Interviewer: The target is a tRNA-specific adenosine deaminase from Planctomycetota, with this sequence: MSEPRPDWDTYFLTLAKEVAKRSPDPSTKHGCVIVDTDKRVVSTGYNGPVSGLPNELVPLTRPEKYDWFIHAEDNAVAFARCNLSGATAYVTGQPCAPCFRRLLQVGITRIVFGAVQSACINDNETEACKVMAKNKHVEVVCLDQ

The starting minibinder is: GRERGFLTMAETYRAMSPAEKEFVRAMKERIKEYEGSPDERAMKVANELEAEYVPKVGNEFDEVANDVLEEIR

Backbone model:
Amino acid sequence: MSEPRPDWDTYFLTLAKEVAKRSPDPSTKHGCVIVDTDKRVVSTGYNGPVSGLPNELVPLTRPEKYDWFIHAEDNAVAFARCNLSGATAYVTGQPCAPCFRRLLQVGITRIVFGAVQSACINDNETEACKVMAKNKHVEVVCLDQ
Amino acid sequence: GRERGFLTMAETYRAMSPAEKEFVRAMKERIKEYEGSPDERAMKVANELEAEYVPKVGNEFDEVANDVLEEIR
Repeated sequence: MSEPRPDWDTYFLTLAKEVAKRSPDPSTKHGCVIVDTDKRVVSTGYNGPVSGLPNELVPLTRPEKYDWFIHAEDNAVAFARCNLSGATAYVTGQPCAPCFRRLLQVGITRIVFGAVQSACINDNETEACKVMAKNKHVEVVCLDQ
Repeated sequence: GRERGFLTMAETYRAMSPAEKEFVRAMKERIKEYEGSPDERAMKVANELEAEYVPKVGNEFDEVANDVLEEIR
């Protein structure tokens, strides 16, 4: 029997997981896919250093790597070639507050993520993001896959 | 996917795979060898254990390391 087609959110989150595989971080691989209202992928990003740096310059150890790696959602926003108002962001893990704020600032109205991420996000950050989402009318969905 | 926000630390440990439990034990043992803040010690040990344990625990490596850190804070 053929498998049913995945719903859109499952589909795009799976794509974000594939994007994450390009991350050069040995342990922390995240991906982001930004989709417009017509279900077109308008940008992607994975966590990684500024493009074009020689690999040997980029530290992969903690804490040094944290100053060199750009988050997946930040890269997806930076690489977009169009207005992101009304778009949906699919992220493999819960966005941290800085990334969350940038998604809201560029006009994203829906954020879907695949796992609650406790390593970098505390309860106060999560609460701030919830308040911002409520007041900006941004839908936030966790599919924890 | 594992629901971490609804479990105590003890419940989280019981839900871990055998590989994750092995990593927790190795990390706790190695952390004793270092001085400094809990964060500094945990980061140093995570760096040292990454090559051995990322293949075994996969995407859960950093979450498990953070669980150990929260326990020793």

Designer: Every structure and every effect on binding we discuss is computed rather than measured.

Interviewer: What happens in the first round, with A46→L/N47→D in the binder's third helix?

Designer: The pair is predicted to weaken binding. In the starting design, our parent, A46 rests against target R62, while N47 touches target T61 and hydrogen-bonds to the backbone and side chain of R62. The variant has no reliable pose, so I can only suggest that leucine crowds the site or that aspartate cannot replace the amide's hydrogen-bond donor.

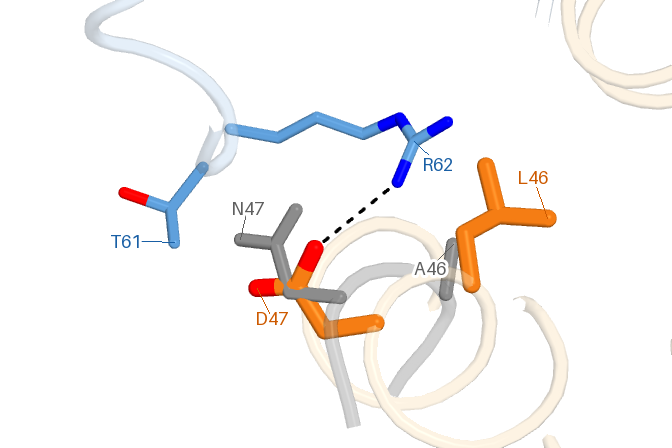
A46→L/N47→D beside target T61 and R62, with old side chains gray, new ones orange and target residues blue. Only one of the repeated predictions is pictured each time, with dashes for its possible hydrogen bonds; some don't hold up in repeat predictions, and the text doesn't count them.

Interviewer: What about D62→I, in helix 4?

Designer: It scores below the parent. Binder D62 hydrogen-bonds to target S27 and T28 and forms a salt bridge with target R62. Isoleucine's side chain can do neither, which probably explains the result, though its placement is uncertain.

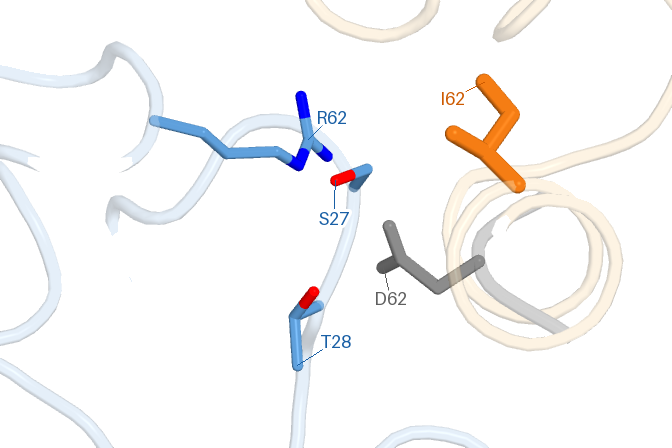
D62→I overlaid on the parent's pose, with target S27, T28 and R62.

Interviewer: And N47→R/E63→F?

Designer: That is predicted to destabilize the complex. E63, in helix 4, only grazes target V116 through A119, whereas N47 has specific hydrogen bonds to lose. An arginine there might also repel target R62, but with two substitutions and no dependable pose, I cannot assign blame.

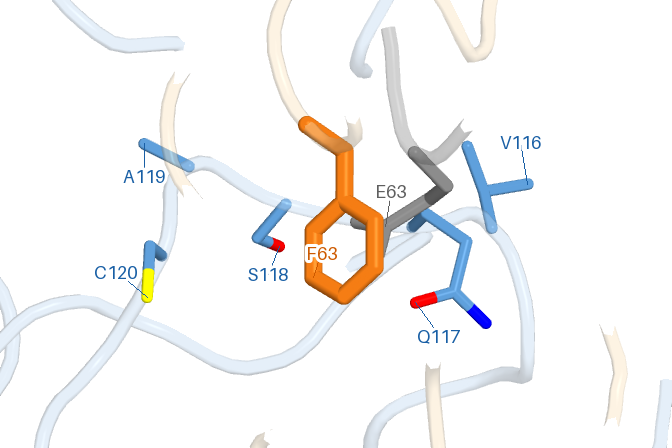
E63→F beside the target stretch from V116 to C120.

Interviewer: How does N47→Q fare alone?

Designer: It is predicted to weaken binding. Glutamine keeps the amide but adds a carbon to its reach. The model cannot place this variant firmly; my inference is that the hydrogen bonds to target R62 depend on asparagine's length.

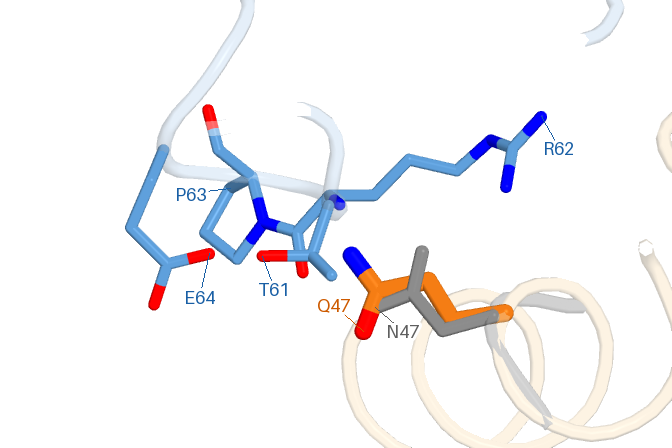
N47→Q overlaid on the parent's pose, with target T61, R62, P63 and E64.

Interviewer: What does N47→V/F61→E do?

Designer: The variant scores below the parent. Valine removes the amide that engages target R62, and glutamate replaces a helix 4 ring lying against target S27. Either loss could matter, and the new contacts are unresolved.

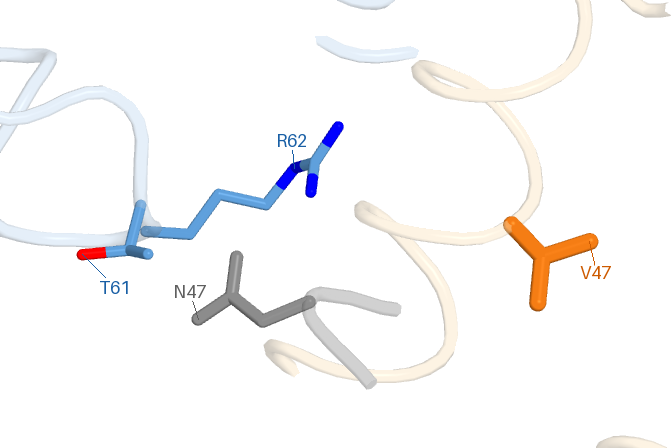
N47→V overlaid on the parent's pose, with target T61 and R62.

Interviewer: And D67→Y, further along helix 4?

Designer: Predicted binding is essentially unchanged, so the parent stays. D67 has no consistent partner, and tyrosine only brushes target C120. Elsewhere, gains and losses may cancel: binder M9 picks up target C120, for example, while binder N47 loses target T61.

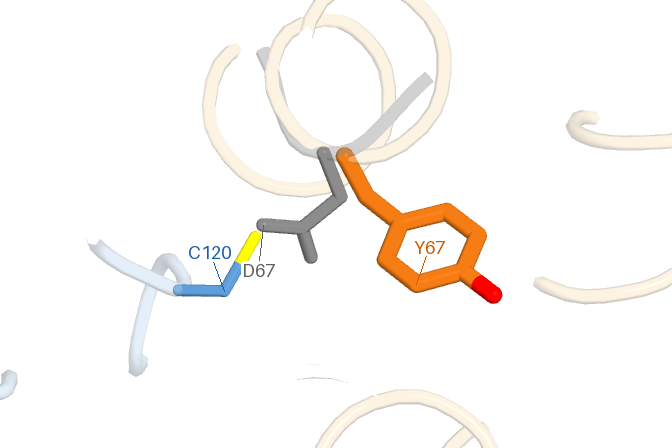
D67→Y near target C120, with the parent overlaid on the variant's pose.

Interviewer: What comes of N47→L/N66→Y?

Designer: Together they are predicted to destabilize the complex. Leucine is near asparagine in size but cannot make its side-chain hydrogen bonds to target R62. Binder N66, in helix 4, touches target A119, and tyrosine may fit differently there. No trustworthy pose emerges to separate these possibilities.

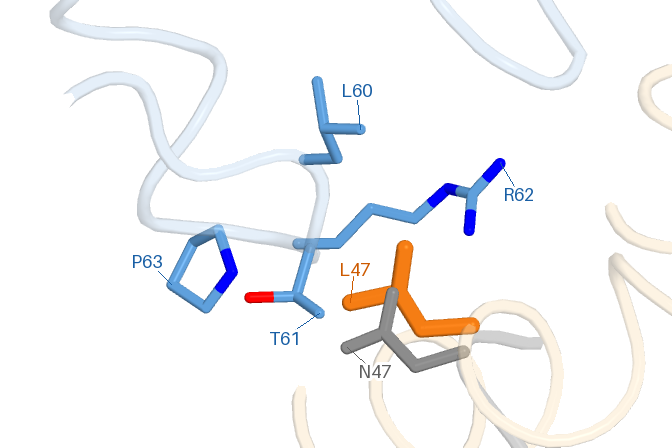
N47→L overlaid on the parent's pose, with target L60, T61, R62 and P63.

Interviewer: How about M43→Y, in helix 3?

Designer: This substitution is predicted to strengthen binding, and the variant becomes the parent. Methionine lies against target R62 and P63; tyrosine keeps both and also reaches target Y66. The broad ring probably covers this patch more fully. Binder F6 also gains contact with target Q94, although binder E50 loses its hydrogen bond to target S27.

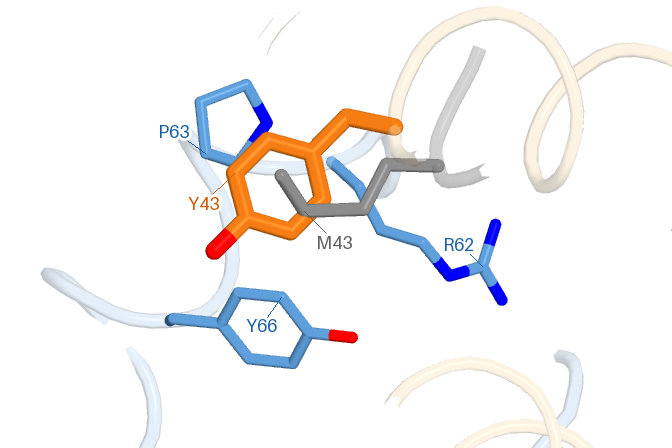
M43→Y with target R62, P63 and Y66.

Interviewer: On that parent, what does E60→L/N66→W do?

Designer: It scores about level and is not kept. Loop residue E60 hydrogen-bonds to the backbone of target S118, while leucine merely skims target V116 and S118. Binder N66 grazes target C120, and tryptophan finds no lasting partner. New packing of binder L7 against target F113, A115 and C142 may offset the losses.

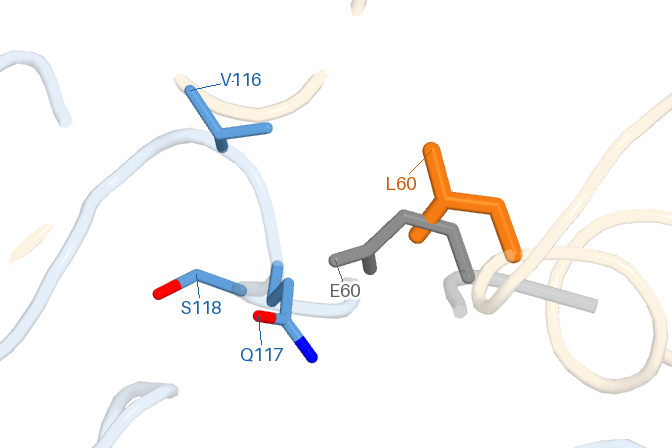
E60→L with target V116, Q117 and S118.

Interviewer: And R4→M/E50→P?

Designer: That scores far below the parent. Binder R4, in the N-terminal loop, pairs backbone to backbone with target C142, which methionine could in principle also do. E50 touches target P26 and S27 and forms a salt bridge with target R62. Proline removes that charge and may distort helix 3, making it my suspect, but it is not tested alone and the pose is unreliable.

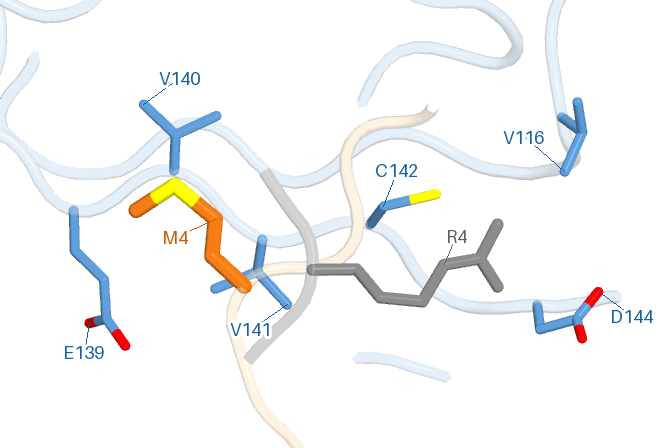
R4→M overlaid on the parent's pose, near target V140, V141, C142 and D144.

Interviewer: What is the result for T12→Q/F61→E?

Designer: The pair is predicted to weaken binding greatly. T12, in helix 1, sits against target S118, and F61 now contacts both S27 and R62 of the target. There is no clear pose to inspect. Both variants carrying F61→E fare worse, suggesting that the ring matters, though each carries another substitution.

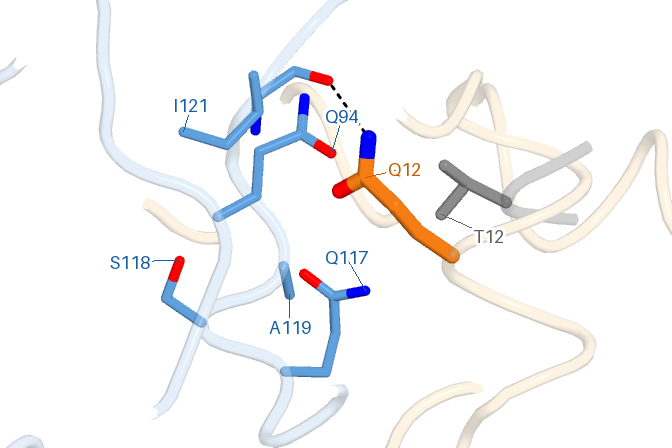
T12→Q with target Q94, Q117, S118, A119 and I121.

Interviewer: What about M9→Y/E63→K?

Designer: Predicted binding hardly moves, and the parent stays. In helix 1, position 9 trades target C120 and N122 for I121. Lysine at 63 loses glutamate's hydrogen bond to target H30 but still touches target Q117 and A119. That bond seems dispensable here, or its loss is compensated.

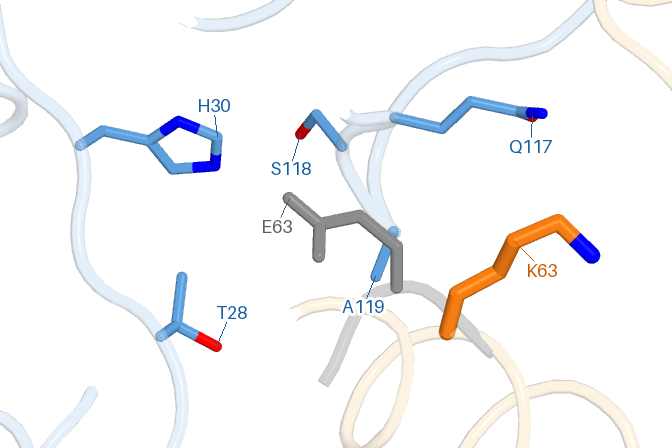
E63→K with target T28, H30, Q117, S118 and A119.

Interviewer: And F6→L/E63→D?

Designer: The pair is predicted to stabilize the complex, and both carry forward. In the N-terminal loop, leucine keeps phenylalanine's contacts with target Q94, F100, C129 and K130, gives up T126, and adds F113 and V140. Aspartate keeps the hydrogen bond to target H30 and now packs against it too. Binder G1 also gains a backbone hydrogen bond with target D144. Leucine may suit its largely hydrophobic pocket better, but neither substitution can claim the credit alone.

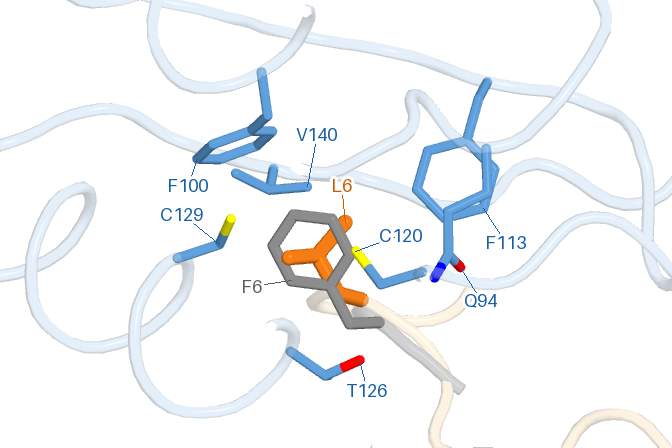
F6→L among target Q94, F100, F113, T126, C129 and V140.

Interviewer: How does M16→H/E20→T compare?

Designer: It scores far below the new parent. Loop residue M16 touches target Q117, and E20, in helix 2, hydrogen-bonds to it. Histidine instead bonds to the backbone of target S118, while threonine has no steady partner. Binder G1 and E3 also lose backbone bonds to target D144 and C142, so the cost may extend beyond Q117.

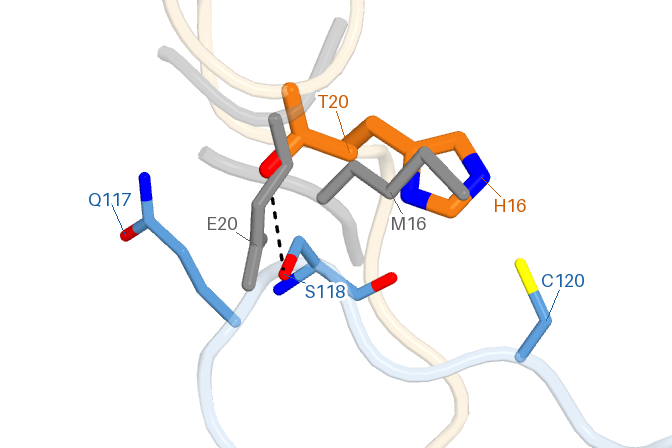
M16→H/E20→T with target Q117, S118 and C120.

Interviewer: What happens with R2→W/L6→M?

Designer: They are predicted to weaken binding. Tryptophan gives up arginine's salt bridge with target D9 and moves from target V141 and L143 to F113 and K130. Methionine lacks leucine's contacts with target F113, K130 and V140. Backbone bonds from binder G1, E3 and G5 disappear too, suggesting that the loop shifts off the target strand.

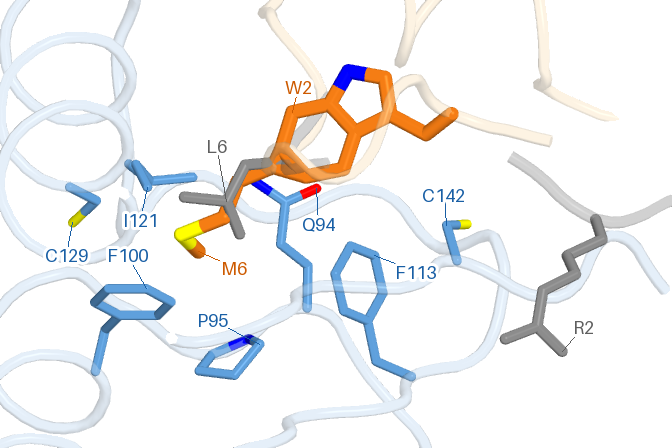
R2→W/L6→M with target Q94, F100, F113, C129 and C142.

Interviewer: And F61→W by itself?

Designer: It is predicted to destabilize the complex severely. Tryptophan touches target S27 and R62, just as phenylalanine does. Binder A46 loses target R62 and binder D67 gains target S118, but these contacts do not explain so large an effect. The bigger ring may simply fit poorly.

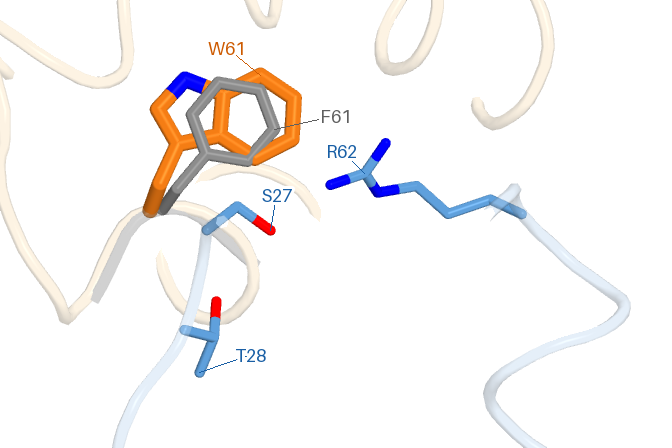
F61→W with target S27, T28 and R62.

Interviewer: What does T12→L/D62→T give?

Designer: A variant that scores far below the parent. Binder D62 by now hydrogen-bonds to target S27, T28 and Y66 and forms salt bridges with target R62 and K65. Threonine manages only hydrogen bonds to target T28 and R62. Losing the charge is a plausible cause, consistent with D62→I, although position 12 also changes partners, from target Q117 to V116, S118 and I121.

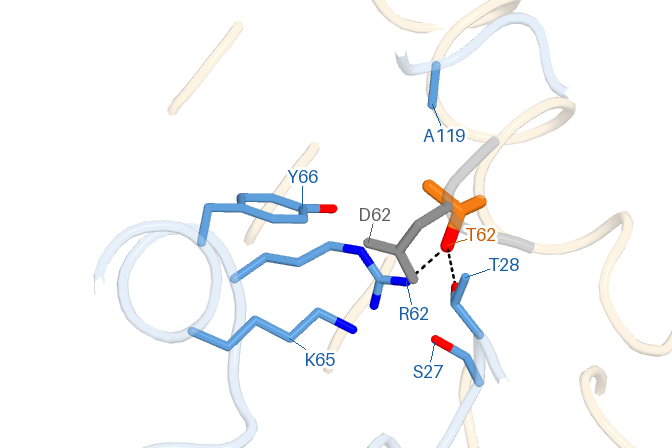
D62→T with target S27, T28, R62, K65 and Y66.

Interviewer: And E60→A/D67→Y?

Designer: This pair scores above the parent and is kept. E60 touches target A115, whereas alanine only skims target S27, T28 and Q117. D67 grazes target Q117 and A119, whereas tyrosine settles against target C120. Added packing and less negative charge may both help. D67→Y alone makes little difference on the starting design, so the gain could depend on alanine, the combination or the changed parent.

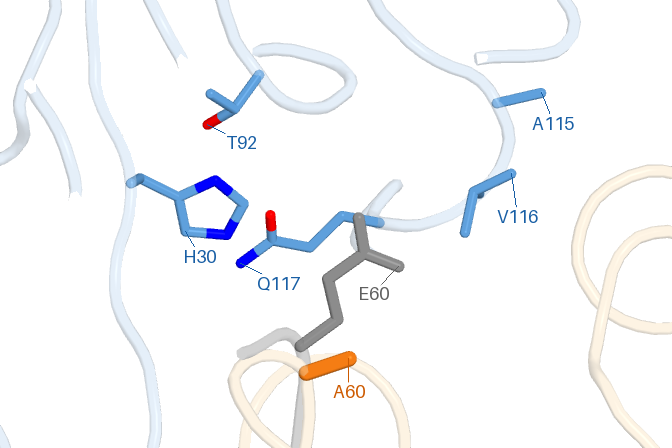
E60→A with target H30, T92, A115, V116 and Q117.

Interviewer: Which design is best overall?

Designer: The one carrying F6→L/M43→Y/E60→A/E63→D/D67→Y. It scores far above the start, and its interface is confidently predicted. Its sequence is: GRERGLLTMAETYRAMSPAEKEFVRAMKERIKEYEGSPDERAYKVANELEAEYVPKVGNAFDDVANYVLEEIR

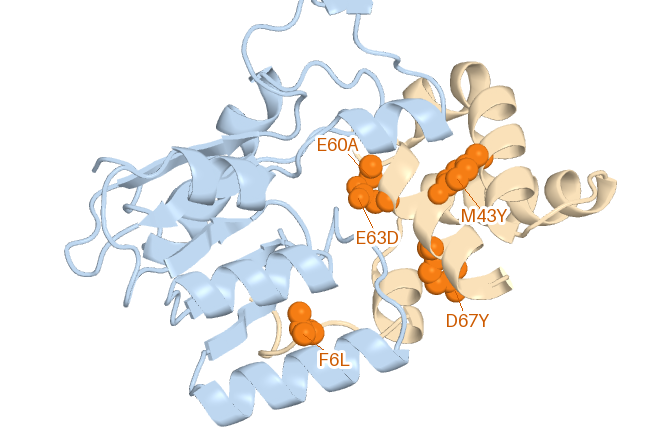
The whole final complex, with the target pale blue, the binder pale orange and side chains that differ from the start as orange spheres.

Interviewer: So what does this target want from a binder?

Designer: The predictions favor precise polar partners around target R62 and the S27–T28 loop: asparagine at binder position 47, aspartate at 62 and probably glutamate at 50. Around these, they favor tyrosine at 43, reaching target P63 and Y66, and phenylalanine at 61.

With less certainty, because the evidence comes from paired substitutions, they favor leucine at 6 against target F100, F113 and V140, with the neighboring binder backbone bonded to the target strand. The same caution applies to aspartate at 63 beside target H30, alanine at 60 and tyrosine at 67 against target C120.

They argue against lengthening or removing the amide at binder position 47, removing the charge at 62 and enlarging the ring at 61. Proline at 50, glutamate at 61 and giving up the contacts of binder M16 and E20 with target Q117 also look best avoided.